User: The target is L-dopachrome isomerase from Panagrolaimidae.

Target sequence: MPFVKLVTNVPEEKIPQDFNQKFNRLLADIFPGKSYEVFAIDVISNKRYTFGGTSEPSAMLKITAFHIFSPEKNVKYSKAICEFLFSTLQIPGTRILIEFIDIATCNVGFNSSTVQALIDEGNFTTSK

Starting antibody Fv, with heavy (HC) and light (LC) chains each numbered sequentially: VH: EVQLVESGGGLVQPGGSLRLSCAASGYTFTDYFIHWVRQAPGKGLEWVGYNSVKYDIDNYNEKFKGRFTISSDKSKNTAYLQMNSLRAEDTAVYYCSRAERKNIPEYWGQGTLVTVSS VL: DIQMTQSPSSLSASVGDRVTITCRASQAISSSLAWYQQKPGKAPKLLIYSASTLFTGVPSRFSGSGSGTDFTLTISSLQPEDFATYYCQEAWESPLTFGQGTKVEIK

The predicted pose of the binder on its target:
Amino acid sequence: MPFVKLVTNVPEEKIPQDFNQKFNRLLADIFPGKSYEVFAIDVISNKRYTFGGTSEPSAMLKITAFHIFSPEKNVKYSKAICEFLFSTLQIPGTRILIEFIDIATCNVGFNSSTVQALIDEGNFTTSK
Amino acid sequence: EVQLVESGGGLVQPGGSLRLSCAASGYTFTDYFIHWVRQAPGKGLEWVGYNSVKYDIDNYNEKFKGRFTISSDKSKNTAYLQMNSLRAEDTAVYYCSRAERKNIPEYWGQGTLVTVSS
Amino acid sequence: DIQMTQSPSSLSASVGDRVTITCRASQAISSSLAWYQQKPGKAPKLLIYSASTLFTGVPSRFSGSGSGTDFTLTISSLQPEDFATYYCQEAWESPLTFGQGTKVEIK
């Protein structure tokens, strides 16, 4: 259940209509054990967003998930995501900040329960 | 046409090591995932893991983590399965398979037999 | 891990019969299910992915349906080349898991 929030100052009209679907595919391809269907993706175009005090193309990305983040893999994730954002939105990697937020399964609510509680009951499987 | 050819199988003693190769042709190697799936004699299919060739990201069935390593060589269009600390229960036909969608093995090689016996 | 349970384990059928094989997932997997055919001594061949989409070159007598936990492979008119073992595979999460197989034999 990855939670994905992208905030960018790229104008809404310059964001491709299929951006969320293509981004979803990329993230599903790089995140081990996460299928396309489990991603929640929010993309916000905000002309007031700045980086280093300027309005040049830039973005802030928050990805919250369990069981996928490690120091070594996060470097590979960052590279793949930056290449994608450059090719699709023309944002240089030096103006992209990414938060990889590892969250405990007991802190994820799902289906009137938590992911951890469903695991303990044998009613949930995780990507790992 | 898409072709995957496994090689490197054979007889090995318990505790031994073996490296399997999967030679791929007929497509752009870096655009796809490579899976390894095994089948013990008379048994069903068991997923070993995959390598994302483009992103150099691996994922393993936890059962094999620490003993088996999946890798690829882009310059040779070849994927590898390194198997260490082999046990009798690792006796199986080992298949490689290409996947466009990460979790869906599509085209399969014909397999290579690994026999672990004294 | 998601457990995939197929029914029946085997069946006998005649050429021309309508054959139905079912697969149940231990949790909901949306439509993330694939079907494979395997003949003795051969590698599996992908028939269907995403529960109902025919893979390239697969005859139209094969069809798939279902969503959630219950899935069905149907062969509308069994042909001599269709006698094989059939496997379902969940494509929802790692580890990828296969059903135990359904052997389709000549009656």

Reply: Every structure and effect described here comes from computational prediction rather than measurement.

User: How would HC Lys102Met + LC Gln27Glu + LC Ala91Arg change engagement with the target?

Reply: Predicted engagement weakens greatly, and no reliable pose emerges. HC Lys102, in CDR-H3, had hydrogen-bonded to the backbone of target Ala28, Phe31 and Lys34, which methionine's side chain cannot do. That is a plausible cause, though LC Gln27 had also bonded to target Thr125, and LC Arg91 adds bulk and charge.

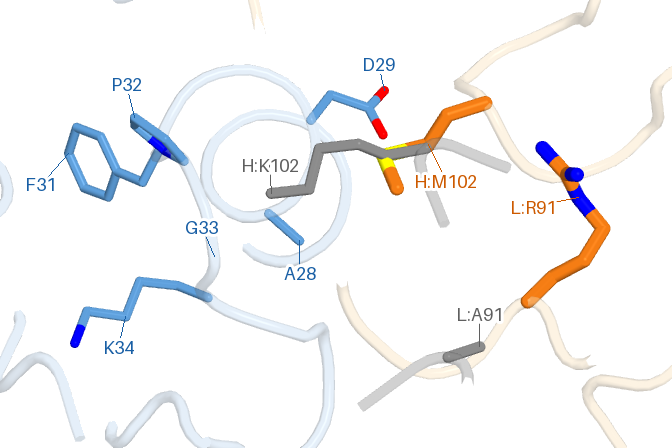
HC Lys102Met and LC Ala91Arg with target Ala28, Asp29 and Phe31 to Lys34; old side chains are gray, new ones orange and target residues blue. Throughout, dashed lines are the polar contacts of just the one model drawn; a bond that most other predictions lack is treated as absent in the text.

User: Does HC Tyr50Ser + HC Tyr55Phe + LC Ser94Thr push affinity up or down?

Reply: Down, in the prediction. HC Phe55 keeps tyrosine's packing against target Leu26, Ile30 and Ala80, and LC Thr94 rests against target Gly33. However, HC Ser50 loses a light touch on target Pro32 and Gly33, and LC Glu93 loses its hydrogen bond to target Thr125. The working design stays.

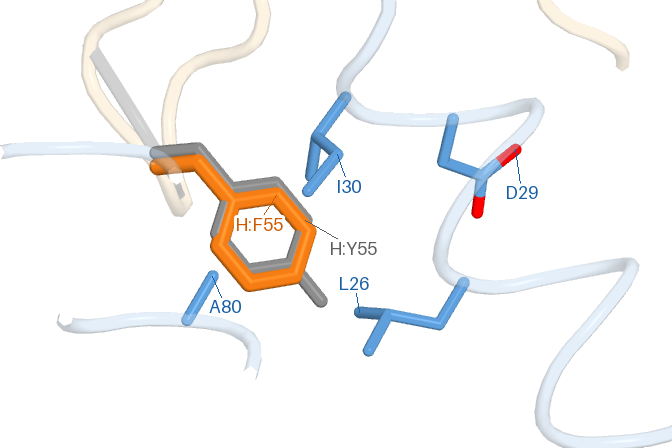
HC Tyr55Phe with target Leu26, Asp29, Ile30 and Ala80.

User: What does LC Ser30Phe + LC Ser31Asn do to recognition?

Reply: Predicted recognition is about the same. Neither CDR-L1 position makes steady contact before or after, and the edits are not kept.

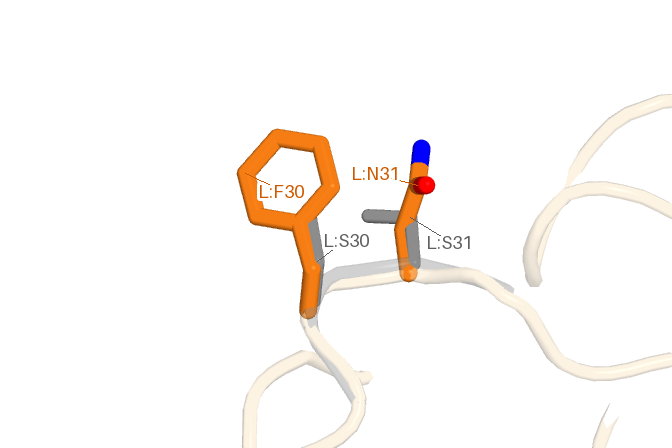
LC Ser30Phe and LC Ser31Asn, with the old binder overlaid on the new pose and no target residue close enough to draw.

User: Give a verdict on HC Ser52Tyr + LC Ser30Phe + LC Ser32Gln: tighter, looser or the same?

Reply: Tighter, as modelled, so all three enter the working design. Longer side chains reach where serines did not: HC Tyr52 lies against target Asp29 and Ile30, and LC Gln32 hydrogen-bonds to target Glu37. These probably outweigh the lost contacts of HC Tyr55 with target Leu26 and LC Glu93 with target Thr125. LC Phe30 still makes no steady contact and may be a passenger.

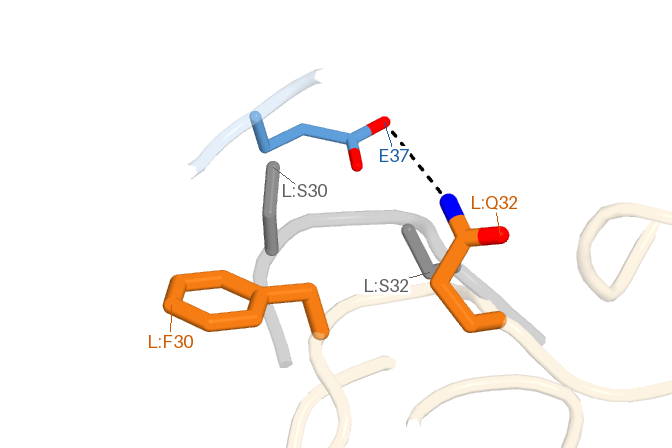
LC Ser30Phe and LC Ser32Gln with target Glu37.

User: With HC Tyr50Ile + LC Gln27Lys, is binding tightened or loosened?

Reply: Loosened, by the look of the prediction, so neither is kept. LC position 27 now has no steady contact with either side chain. HC Tyr50 only grazed the target, yet in this variant HC Tyr55 leaves target Ile30, HC Ile57 leaves target Pro32, and HC Lys102 loses its bond to target Lys34. The ring may support its neighbors.

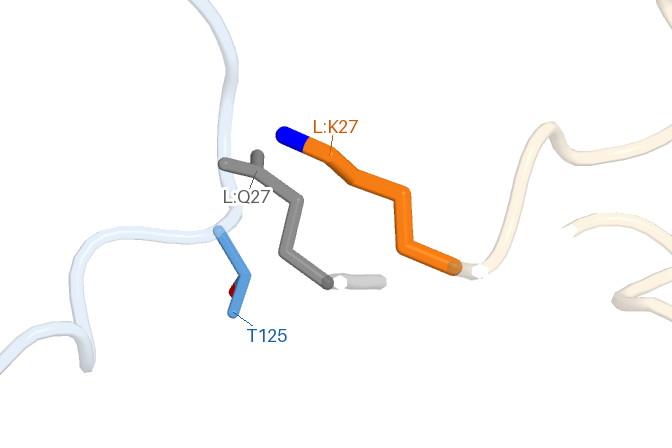
LC Gln27Lys with target Thr125.

User: How would HC Tyr55Phe + HC Lys102Arg change engagement?

Reply: Computed engagement weakens, and both are dropped. HC Arg102 keeps the backbone bonds but no longer packs against target Asp29. HC Phe55 lacks the hydroxyl that, in the working design, bonds to target Glu83. Either loss could matter, despite a new salt bridge from HC Lys54 to that glutamate.

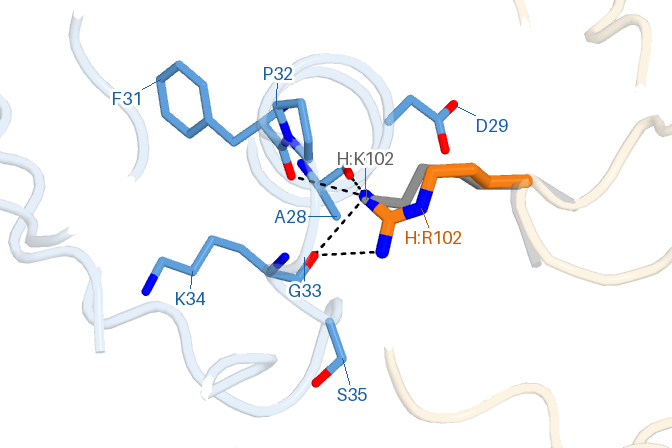
HC Lys102Arg with target Ala28, Asp29 and Phe31 to Ser35.

User: Where does HC Asp56Ser + HC Asp58Glu + HC Asn59Met send affinity?

Reply: Far down, the prediction says, leaving the working design as it is. In CDR-H2, Ser56 keeps a backbone bond to target Lys76 but loses the salt bridge. HC Glu58 takes over that bridge while giving up a backbone bond to target Lys73. HC Met59 still meets target Pro32. Relocating the charge may be a poor substitute, though these shifts hardly explain so large a drop.

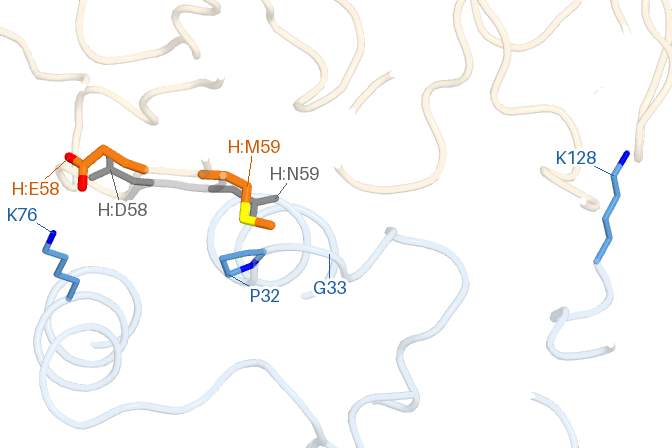
HC Asp58Glu and HC Asn59Met with target Pro32, Gly33, Lys76 and Lys128.

User: How does recognition fare with HC Lys102Ser + LC Ser94Ala?

Reply: Predicted recognition is badly compromised, so the pair is discarded. HC Ser102 seems too short to reach the backbone oxygens that lysine bonded to, and merely brushes target Ala28 and Asp29. HC Arg101 also ends up near the like-charged target Arg25. LC Ala94 grazes target Gly33 just as serine did, making the lysine's loss the likelier cause.

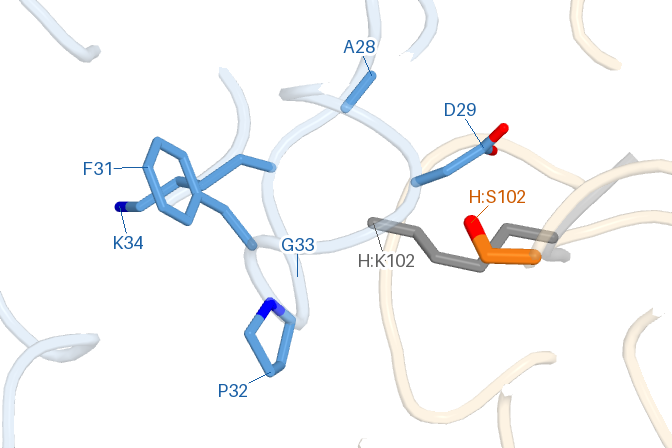
HC Lys102Ser with target Ala28, Asp29 and Phe31 to Lys34.

User: Your verdict on HC Ile57Val + HC Asp58Ser + HC Asn59Asp?

Reply: Much looser, as modelled, and none is kept. HC Ile57 nestled among target Ile30, Pro32, Lys76 and Tyr77; valine, one carbon smaller, loses Ile30 and Tyr77. HC Ser58 loses the backbone bond to target Lys73, while HC Asp59 stays against target Pro32. Poorer hydrophobic filling probably contributes.

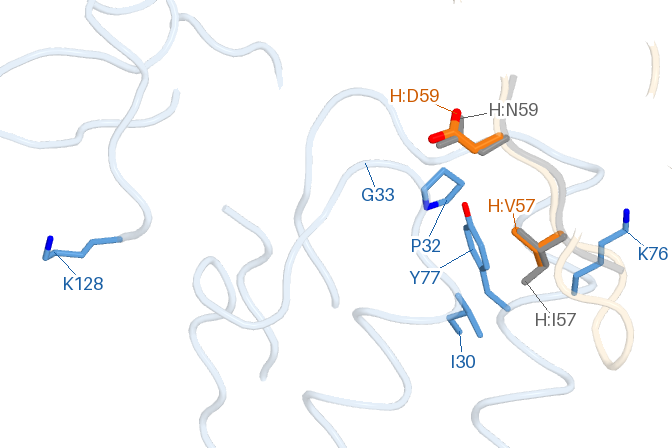
HC Ile57Val and HC Asn59Asp with target Ile30, Pro32, Gly33, Lys76, Tyr77 and Lys128.

User: Does HC Lys102Arg + LC Gln27Asn + LC Ser94Thr tighten or loosen binding?

Reply: It is predicted to loosen it, so the working design stands. HC Arg102 again keeps the backbone bonds without packing on target Asp29, and HC Ile57 slips off target Pro32. The LC edits alter only glancing contacts. Arginine's broad, flat tip may fit here less well than lysine's compact one.

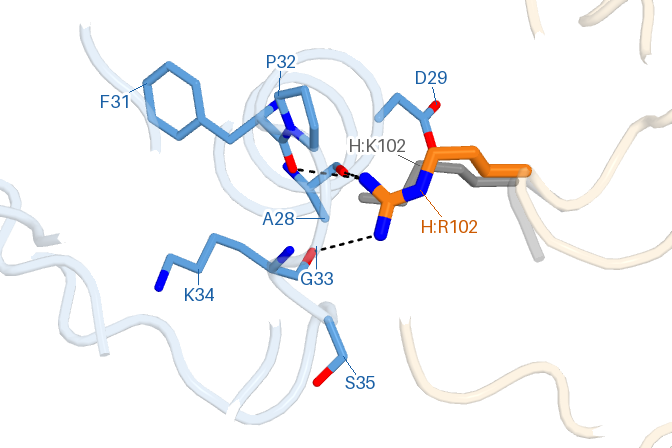
HC Lys102Arg with target Ala28, Asp29 and Phe31 to Ser35.

User: How would HC Tyr55Trp + LC Ser94Asp change engagement?

Reply: Predicted engagement strengthens, and both join the working design. HC Trp55 gives up the hydrogen bond to target Glu83, but its larger ring covers target Ile30, Lys79, Ala80 and Glu83. In CDR-L3, Asp94 turns a faint contact with target Gly33 into a hydrogen bond to its backbone. Either edit, or both, could account for the gain.

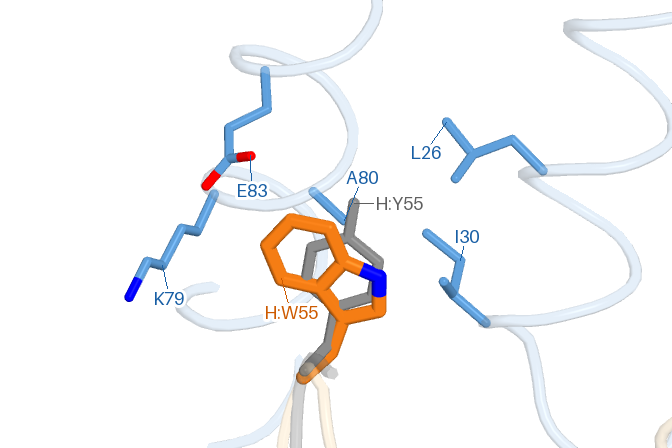
HC Tyr55Trp with target Leu26, Ile30, Lys79, Ala80 and Glu83.

User: Is affinity up or down with HC Tyr52Arg + HC Lys102Thr?

Reply: Sharply down in the prediction, with no dependable pose, so both are dropped. They remove the ring lying on target Asp29 and Ile30 and the amine bonded to the adjoining backbone. Threonine is probably too short to replace lysine, but the two effects cannot be separated.

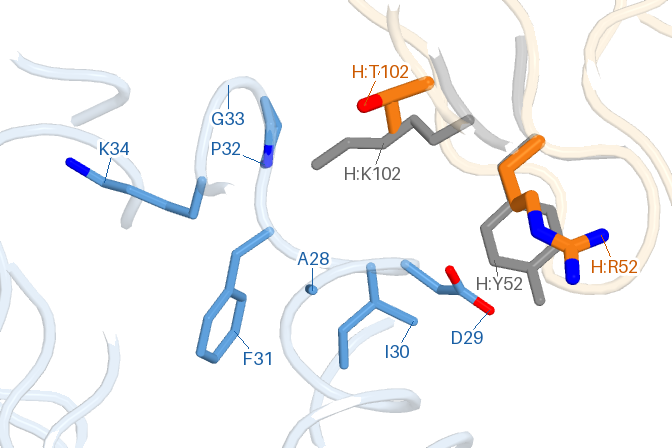
HC Lys102Thr and HC Tyr52Arg with target Ala28 to Lys34.

User: What happens to recognition with HC Phe33Tyr + HC Asp58Leu + HC Asn59Phe?

Reply: Computed recognition suffers severely, and the edits are set aside. Before, HC Phe33 in CDR-H1 rested on target Asp29, HC Asp58 bonded to target Lys73, and HC Asn59 met target Pro32. Added bulk or lost polarity could disturb that fit, but without a trustworthy pose the cause stays open.

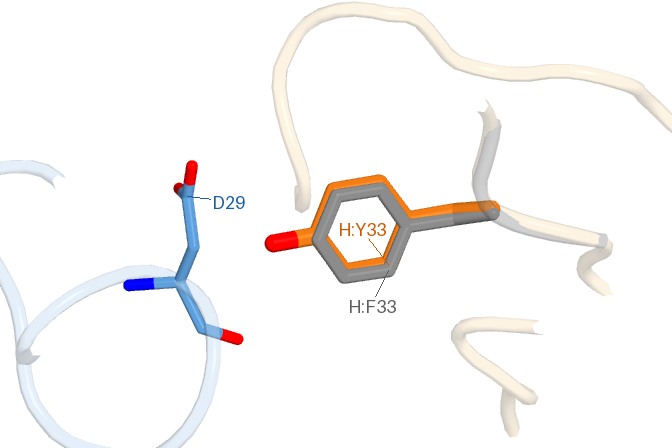
HC Phe33Tyr with target Asp29, the variant overlaid on the earlier design's pose.

User: Tighter, looser or the same with HC Ile57Trp + LC Ala28Thr?

Reply: Far looser, as predicted, with no settled pose, and neither is kept. LC Ala28 only skimmed target Thr125, so the likelier problem is tryptophan crowding the space HC Ile57 filled between target Ile30 and Tyr77.

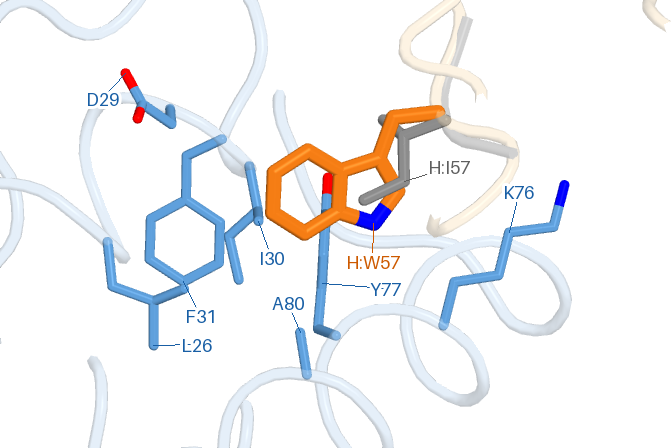
HC Ile57Trp with target Leu26, Asp29, Ile30, Phe31, Lys76, Tyr77 and Ala80, the variant overlaid on the earlier design's pose.

User: Which design comes out best, and what does this target want?

Reply: The best carries HC Ser52Tyr + HC Tyr55Trp + LC Ser30Phe + LC Ser32Gln + LC Ser94Asp. Its modelled interface is confident, and its predicted binding is far better than at the start.

Final sequence: VH: EVQLVESGGGLVQPGGSLRLSCAASGYTFTDYFIHWVRQAPGKGLEWVGYNYVKWDIDNYNEKFKGRFTISSDKSKNTAYLQMNSLRAEDTAVYYCSRAERKNIPEYWGQGTLVTVSS VL: DIQMTQSPSSLSASVGDRVTITCRASQAIFSQLAWYQQKPGKAPKLLIYSASTLFTGVPSRFSGSGSGTDFTLTISSLQPEDFATYYCQEAWEDPLTFGQGTKVEIK

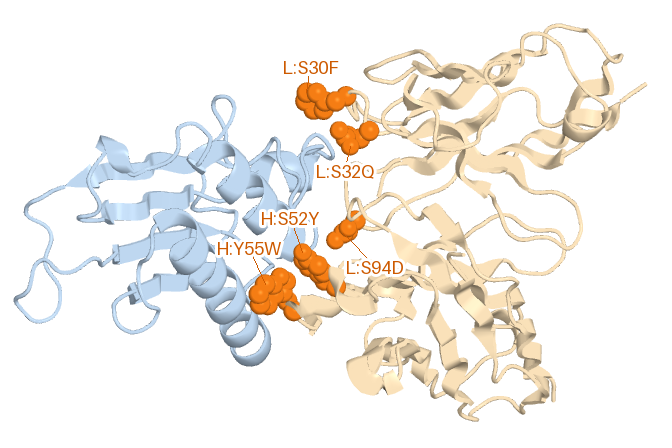
The final complex, with the target pale blue, the binder pale orange and side chains that differ from the start as orange spheres.

Since edits came in groups, individual preferences are inferences. The predictions favor lysine at HC 102, bonding to the backbone of target Ala28, Phe31 and Lys34. They favor aromatic rings at HC 33, 52 and 55, covering target Asp29, Ile30 and the helix around Ala80, and isoleucine at HC 57. Aspartates at HC 56 and 58 suit target Lys76 and Lys73. LC Trp92 lies across target Ser35, Glu37 and Val38, while LC Asp94 bonds to target Gly33.

They argue against replacing HC Lys102, even with arginine, shrinking or enlarging HC Ile57, removing HC Tyr50's ring, or reworking HC 56 to 59 wholesale.